Student: The target is an HTH psq-type domain-containing protein from bacteria: MPKGFPSLTKDQKQEIINRIKEKGEPVSDLAKEYGVVPKTIYNLLARSAQNTGALLELAKAKRENEALLKIIGGLVANQELGKKMQRGRDRK

The starting nanobody, numbered sequentially rather than by an antibody scheme, is: QVQLQESGGGLVQPGGSLRLSCAASGSTIDGKRVGWYRQAPGKQREPVAISHSEKVANYAEPVKGRFTISRDNAQNKVYLQMNSLKPEDTAVYYCWLQDIETEEESWGQGTQVTVSS

Modelled complex:
Amino acid sequence: MPKGFPSLTKDQKQEIINRIKEKGEPVSDLAKEYGVVPKTIYNLLARSAQNTGALLELAKAKRENEALLKIIGGLVANQELGKKMQRGRDRK
Amino acid sequence: QVQLQESGGGLVQPGGSLRLSCAASGSTIDGKRVGWYRQAPGKQREPVAISHSEKVANYAEPVKGRFTISRDNAQNKVYLQMNSLKPEDTAVYYCWLQDIETEEESWGQGTQVTVSS
């Protein structure tokens, strides 16, 4: 049976790792998207790094920071618009 | 407990197309792995296409580019579109479902696909 069949392929596993490390995507969302239990992803991270806990904490911090920046950006935009009208968070 | 019923098999000429359907009952396919295996006479059952989720699917090398798996979670159905069929694709095709957490598998009864001139 070829590698990654019926399980995830090597490329799919690497994409999951990259999306956590680079984009801070939550393990639970990626598990749902790729049709695996979260443990599968935790195991992938353990094999790729010695400190999975620190990696996951960093990923969470990145995602929260991005969300806060979007909120701040929306508040700034609303402040400029709200000089004459009420708030809406508007992104393009 | 999960019941899988295939349909859409038949006789087709080389180069032709077929669309297999699998209706699931007794459980939702949402959140499950679903797919298709096939077995030719005298050979072992082999995976053809697996849908891991609505977004992720894997294919056996001999069928890449010719077969497409899809699912309809709302109708609880799985499909296999088979294009550019070859005599080598002749087999009984089985619908397959696997619970991700328990790894328990369910199988359909199979539908015959015969590719011959």

Where do they meet?

Tutor: Structures and outcomes here are all computed, not measured. The site spans the target's N-terminal loop, helical Gln12, Glu33 and Tyr34, and the Gly35–Val37 loop. The binder's CDR2 supplies most contacts, while CDR3's Ile100 lies against target Gly35 and Val36.

Student: Do R33F, I50P and S53N favour binding?

Tutor: They are predicted to disfavour it strongly, leaving no reliable pose. Binder Ile50 rests on target Phe5 and Pro6, and Ser53 hydrogen-bonds to target Glu33's backbone. Proline might distort that CDR2 strand.

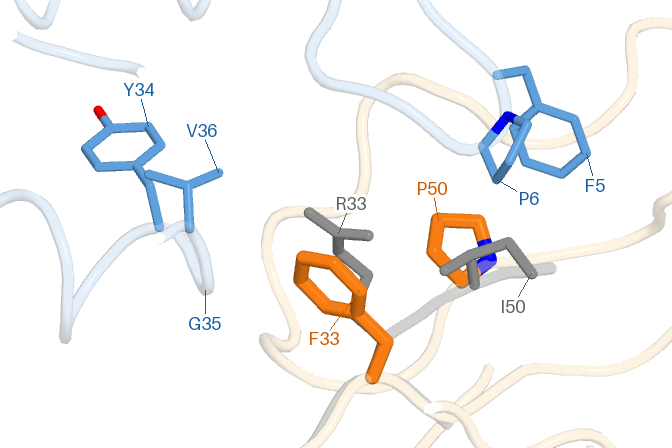
R33F and I50P overlaid on the earlier pose near target Phe5 and Gly35, with old side chains gray, new ones orange and the target blue. The close-ups each come from a single predicted structure, whose polar contacts are dashed; some don't hold up in repeat predictions, and the text doesn't count them.

Student: Is H52I, K55Y, I100N worth synthesizing?

Tutor: No, it probably binds far worse, and its placement is uncertain. Isoleucine cannot reproduce binder His52's hydrogen bond to target Pro6's backbone, and polar asparagine may suit target Val36 poorly.

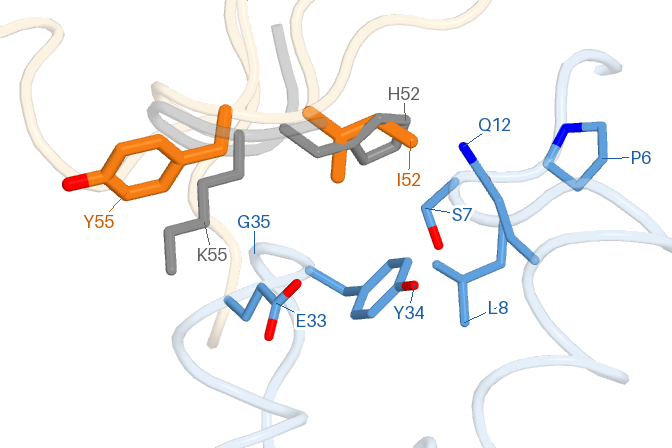
H52I and K55Y near target Pro6 and Glu33.

Student: How is binding affected by S53T, N58Y and Y59P?

Tutor: Negatively, in the prediction, with no dependable pose. Binder Asn58 hydrogen-bonds to target Gln12, a link that bulky tyrosine may be unable to keep.

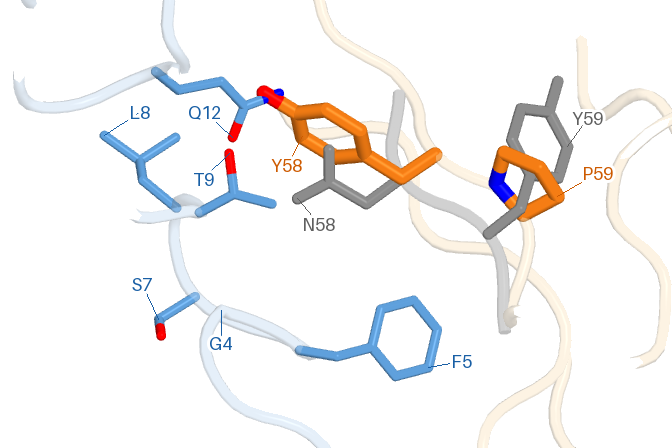
N58Y and Y59P overlaid on the earlier pose near target Phe5 and Gln12.

Student: What do H52Y, V56T and Q98F do?

Tutor: They strongly disfavour modelled binding, and no clear pose emerges. Tyrosine may crowd binder position 52, while threonine adds polarity where Val56 meets target Tyr34.

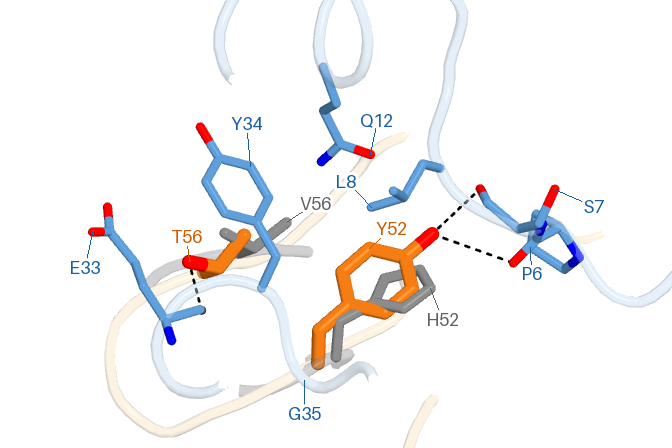
H52Y and V56T near target Pro6 and Tyr34.

Student: Should I make R33K, H52N, Y59F?

Tutor: Probably not; predicted binding looks unchanged, so the start remains the working design. Binder Lys33 hydrogen-bonds to target Ser7, and Asn52 trades the bond to Pro6's backbone for bonds to those of Ser7 and Tyr34. These polar exchanges may roughly balance.

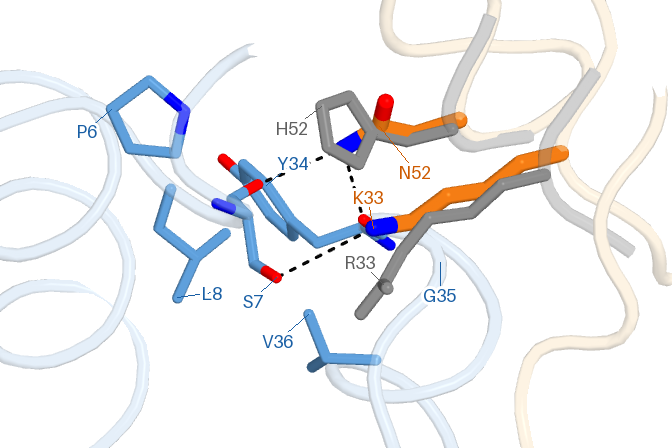
H52N and R33K near target Ser7 and Tyr34.

Student: What is the effect of Y59I with I100E?

Tutor: Very negative, by prediction, with no trustworthy pose. Binder Tyr59 only grazes target Phe5, but Ile100 covers Gly35 and Val36, where a charge is plausibly unwelcome.

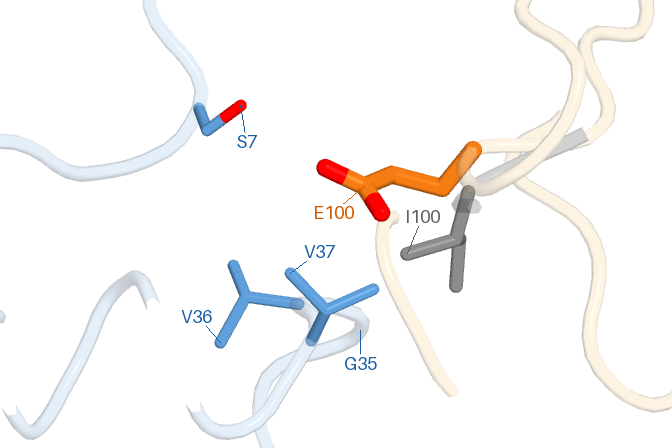
I100E near target Gly35 and Val36.

Student: Do I50Y and V56Q help or hurt?

Tutor: They are expected to hurt badly, leaving the pose unresolved. Both enlarge compact, nonpolar binder side chains, perhaps spoiling the fit against target Phe5 and Tyr34.

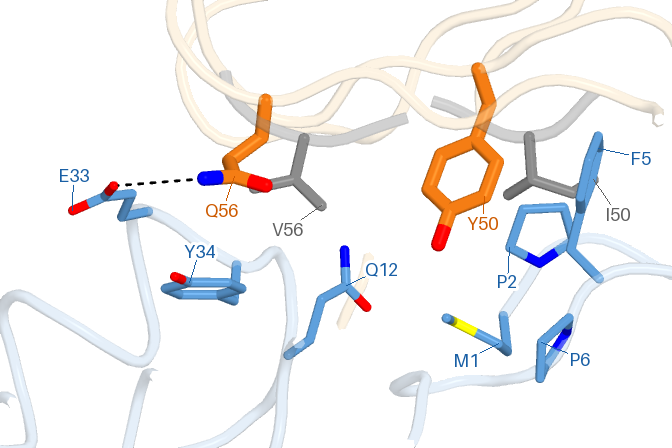
I50Y and V56Q near target Phe5 and Tyr34.

Student: Is Q98Y, I100P, E101Y worth making?

Tutor: Yes, likely; predicted binding improves, and it becomes the working design. Binder Pro100 keeps the contact with target Gly35 and Val36 and may stiffen CDR3. Tyr101 lies against target Val37, which glutamate only brushed, plausibly a better nonpolar match. Binder Tyr98 makes no consistent contact, while His52 gains a bond to target Tyr34's backbone. No single mutation can be credited.

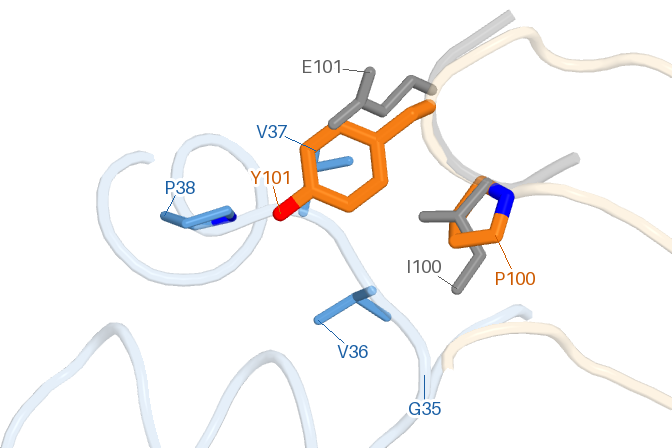
I100P and E101Y near target Gly35, Val36 and Val37.

Student: How does binding respond to S53A, Y59I and E105D?

Tutor: Very negatively in the model, with no settled pose. Alanine removes the hydroxyl from binder Ser53, possibly costing its bond to target Glu33. The other two positions had only marginal contacts.

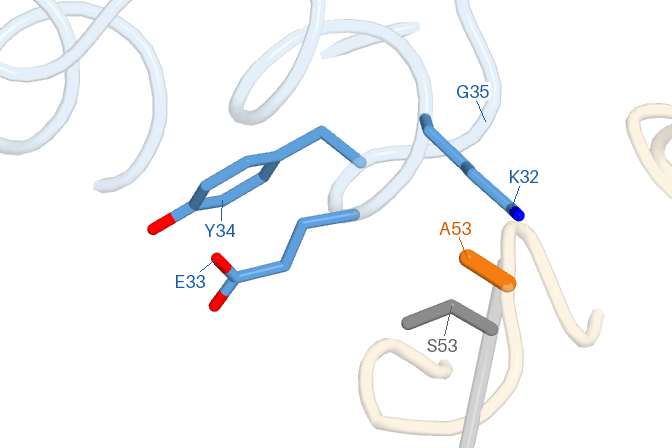
S53A near target Glu33.

Student: Do H52L and W96F favour binding?

Tutor: They strongly favour it in the prediction, and both join the working design. Binder Leu52 keeps histidine's packing on target Tyr34 but gives up its hydrogen bond. Binder Arg33 now bonds to the backbones of target Ser7 and Tyr34, perhaps because leucine leaves it room. Phe96 meets target Pro2, where tryptophan had no stable contact, and binder Tyr37 bonds to Pro2's backbone. Either mutation could drive the gain.

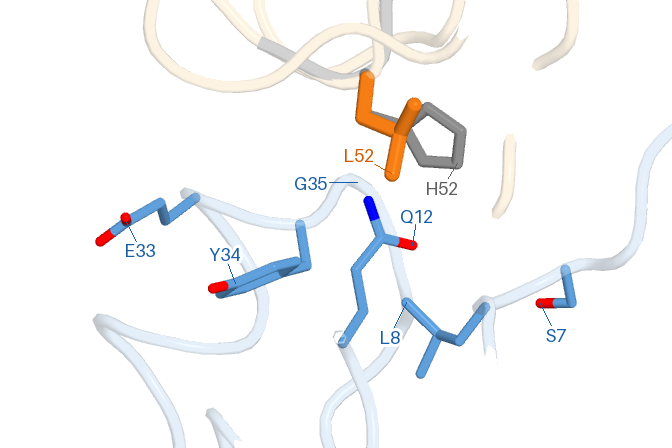
H52L near target Ser7 and Tyr34.

Student: Would I50L, Y59T, Y98K be worth synthesizing?

Tutor: No, it probably binds much worse. In the working design, binder Ile50 and Tyr98 both touch target Met1; their replacements do not. Binder Tyr37 also loses its bonds to the backbones of target Pro2 and Lys3, and Arg33 its bond to Ser7, suggesting a loosened N-terminal loop.

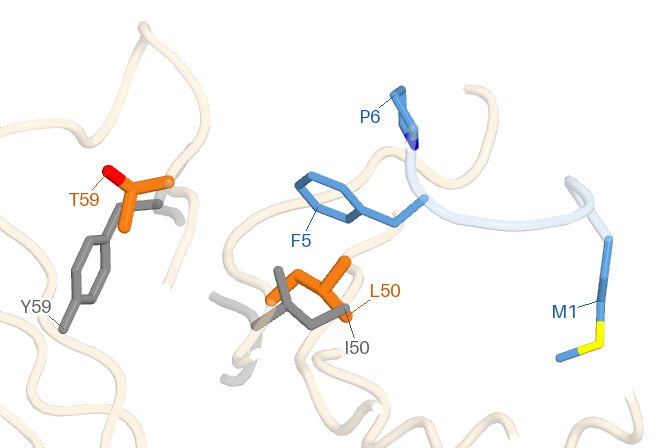
I50L and Y59T near target Met1 and Phe5.

Student: How is binding affected by V56K and E105V?

Tutor: The forecast is sharply negative, without a credible pose. Binder Val56 nestles against target Glu33 and Tyr34, and Glu105 against Pro2. Lysine might seem to suit Glu33, but could be too long here.

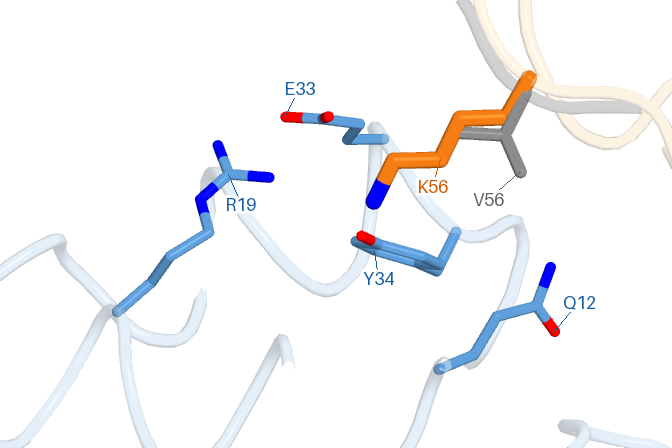
V56K overlaid on the earlier pose near target Glu33 and Tyr34.

Student: Which way do I50T, L52R and Y101D push binding?

Tutor: Far down, by prediction. Binder Arg52 bonds to the backbones of target Pro6 and Tyr34, while Arg33 loses its bonds to Ser7 and Tyr34, so the arginines may compete. Binder Thr50 lets go of target Met1, and Asp101 of Val37.

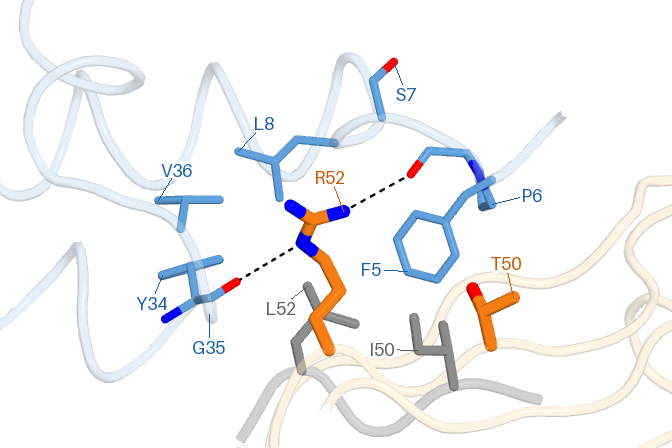
L52R and I50T near target Pro6, Ser7 and Tyr34.

Student: Is I50E with L52F worth making?

Tutor: No, expect much weaker binding. Binder Glu50 loses target Met1 and puts a charge beside Phe5. Phe52 still meets target Tyr34, but binder Arg33 loses its backbone bonds to Tyr34 and Gly35, possibly through crowding.

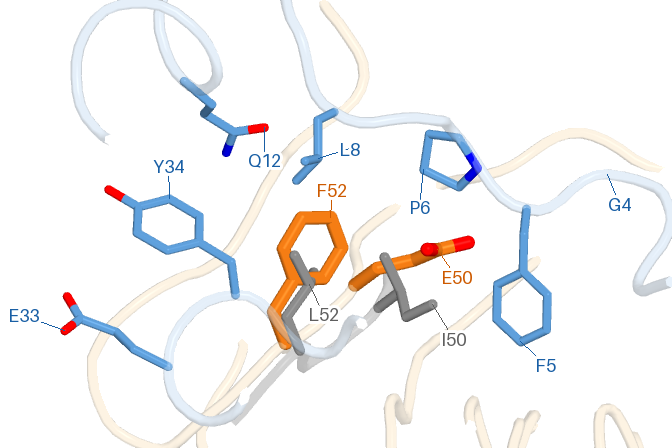
L52F and I50E near target Phe5 and Tyr34.

Student: What happens to binding with R33L and Y59K?

Tutor: It is predicted to fall steeply, with no convincing pose. Leucine cannot replace binder Arg33's hydrogen bonds to target Ser7, Tyr34 and Gly35, a likelier cause than changing peripheral Tyr59.

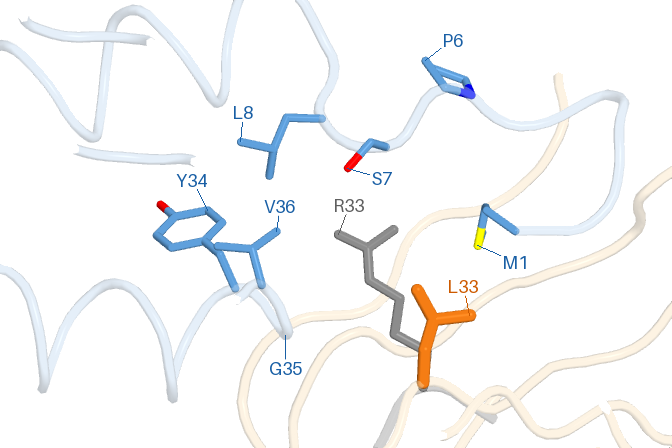
R33L overlaid on the earlier pose near target Ser7, Tyr34 and Gly35.

Student: Are Y59F, F96L and P100L favourable?

Tutor: They are strongly unfavourable in the model. Binder Leu96 still touches target Pro2, and Leu100 still touches Gly35 and Val36, so direct contacts explain little. Binder Arg33 does lose its bonds to target Ser7 and Tyr34, hinting at an indirect shift.

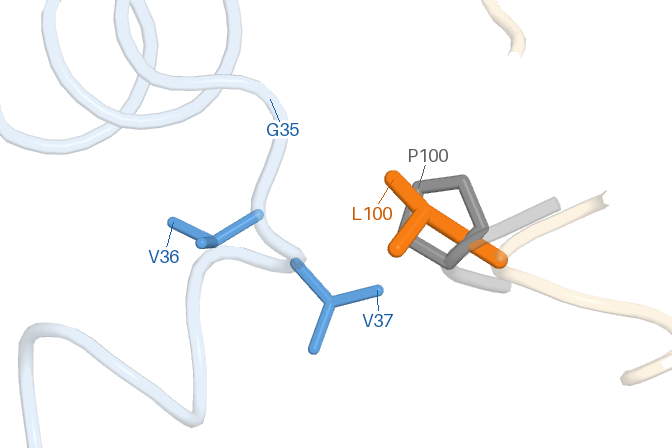
P100L near target Gly35 and Val36.

Student: Should I synthesize L52D with P100A?

Tutor: No, it probably binds far worse, and no firm pose appears. Aspartate brings charge to binder Leu52's place against target Tyr34, while alanine offers Gly35 and Val36 less surface than proline.

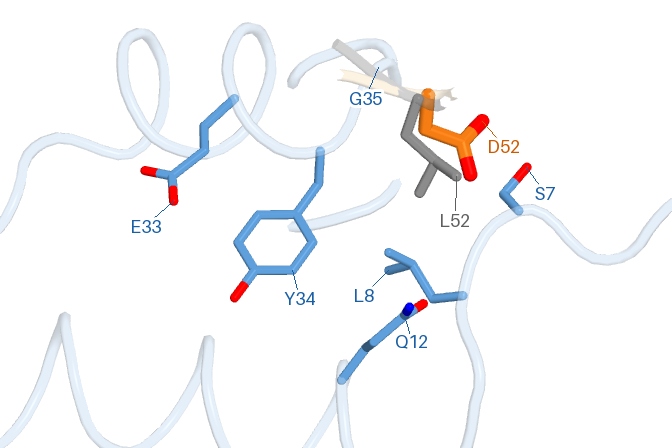
L52D near target Tyr34.

Student: Which design is best overall?

Tutor: The one carrying H52L, W96F, Q98Y, I100P and E101Y. Its predicted binding is far better than the start's, with moderate confidence in the interface. Its sequence is: QVQLQESGGGLVQPGGSLRLSCAASGSTIDGKRVGWYRQAPGKQREPVAISLSEKVANYAEPVKGRFTISRDNAQNKVYLQMNSLKPEDTAVYYCFLYDPYTEEESWGQGTQVTVSS

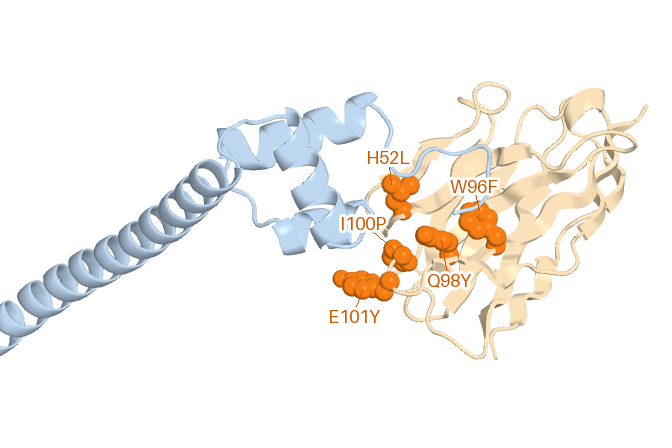
The final complex, with the target pale blue, the binder pale orange and the mutated side chains as orange spheres.

Student: What does this target want from a binder?

Tutor: The predictions favour hydrogen bonds to its exposed backbone, surrounded by snug, largely nonpolar packing. Binder Arg33 bridges target Ser7, Tyr34 and Gly35, and binder Tyr37 holds Pro2 and Lys3. Small, polar Ser53 and Asn58 bond to target Glu33 and Gln12.

For packing, they favour binder Ile50 on target Met1 and Phe5, and aliphatic Leu52 and Val56 on Tyr34. In CDR3, they favour rings: Phe96 on target Pro2, Tyr98 on Met1, Pro100 on Gly35 and Val36, and Tyr101 on Val37.

They argue against charge at binder positions 50, 52, 56 and 100, large aromatics at 50 and 52, and anything that dislodges Arg33. Every design combines mutations, so each single-position preference remains an inference.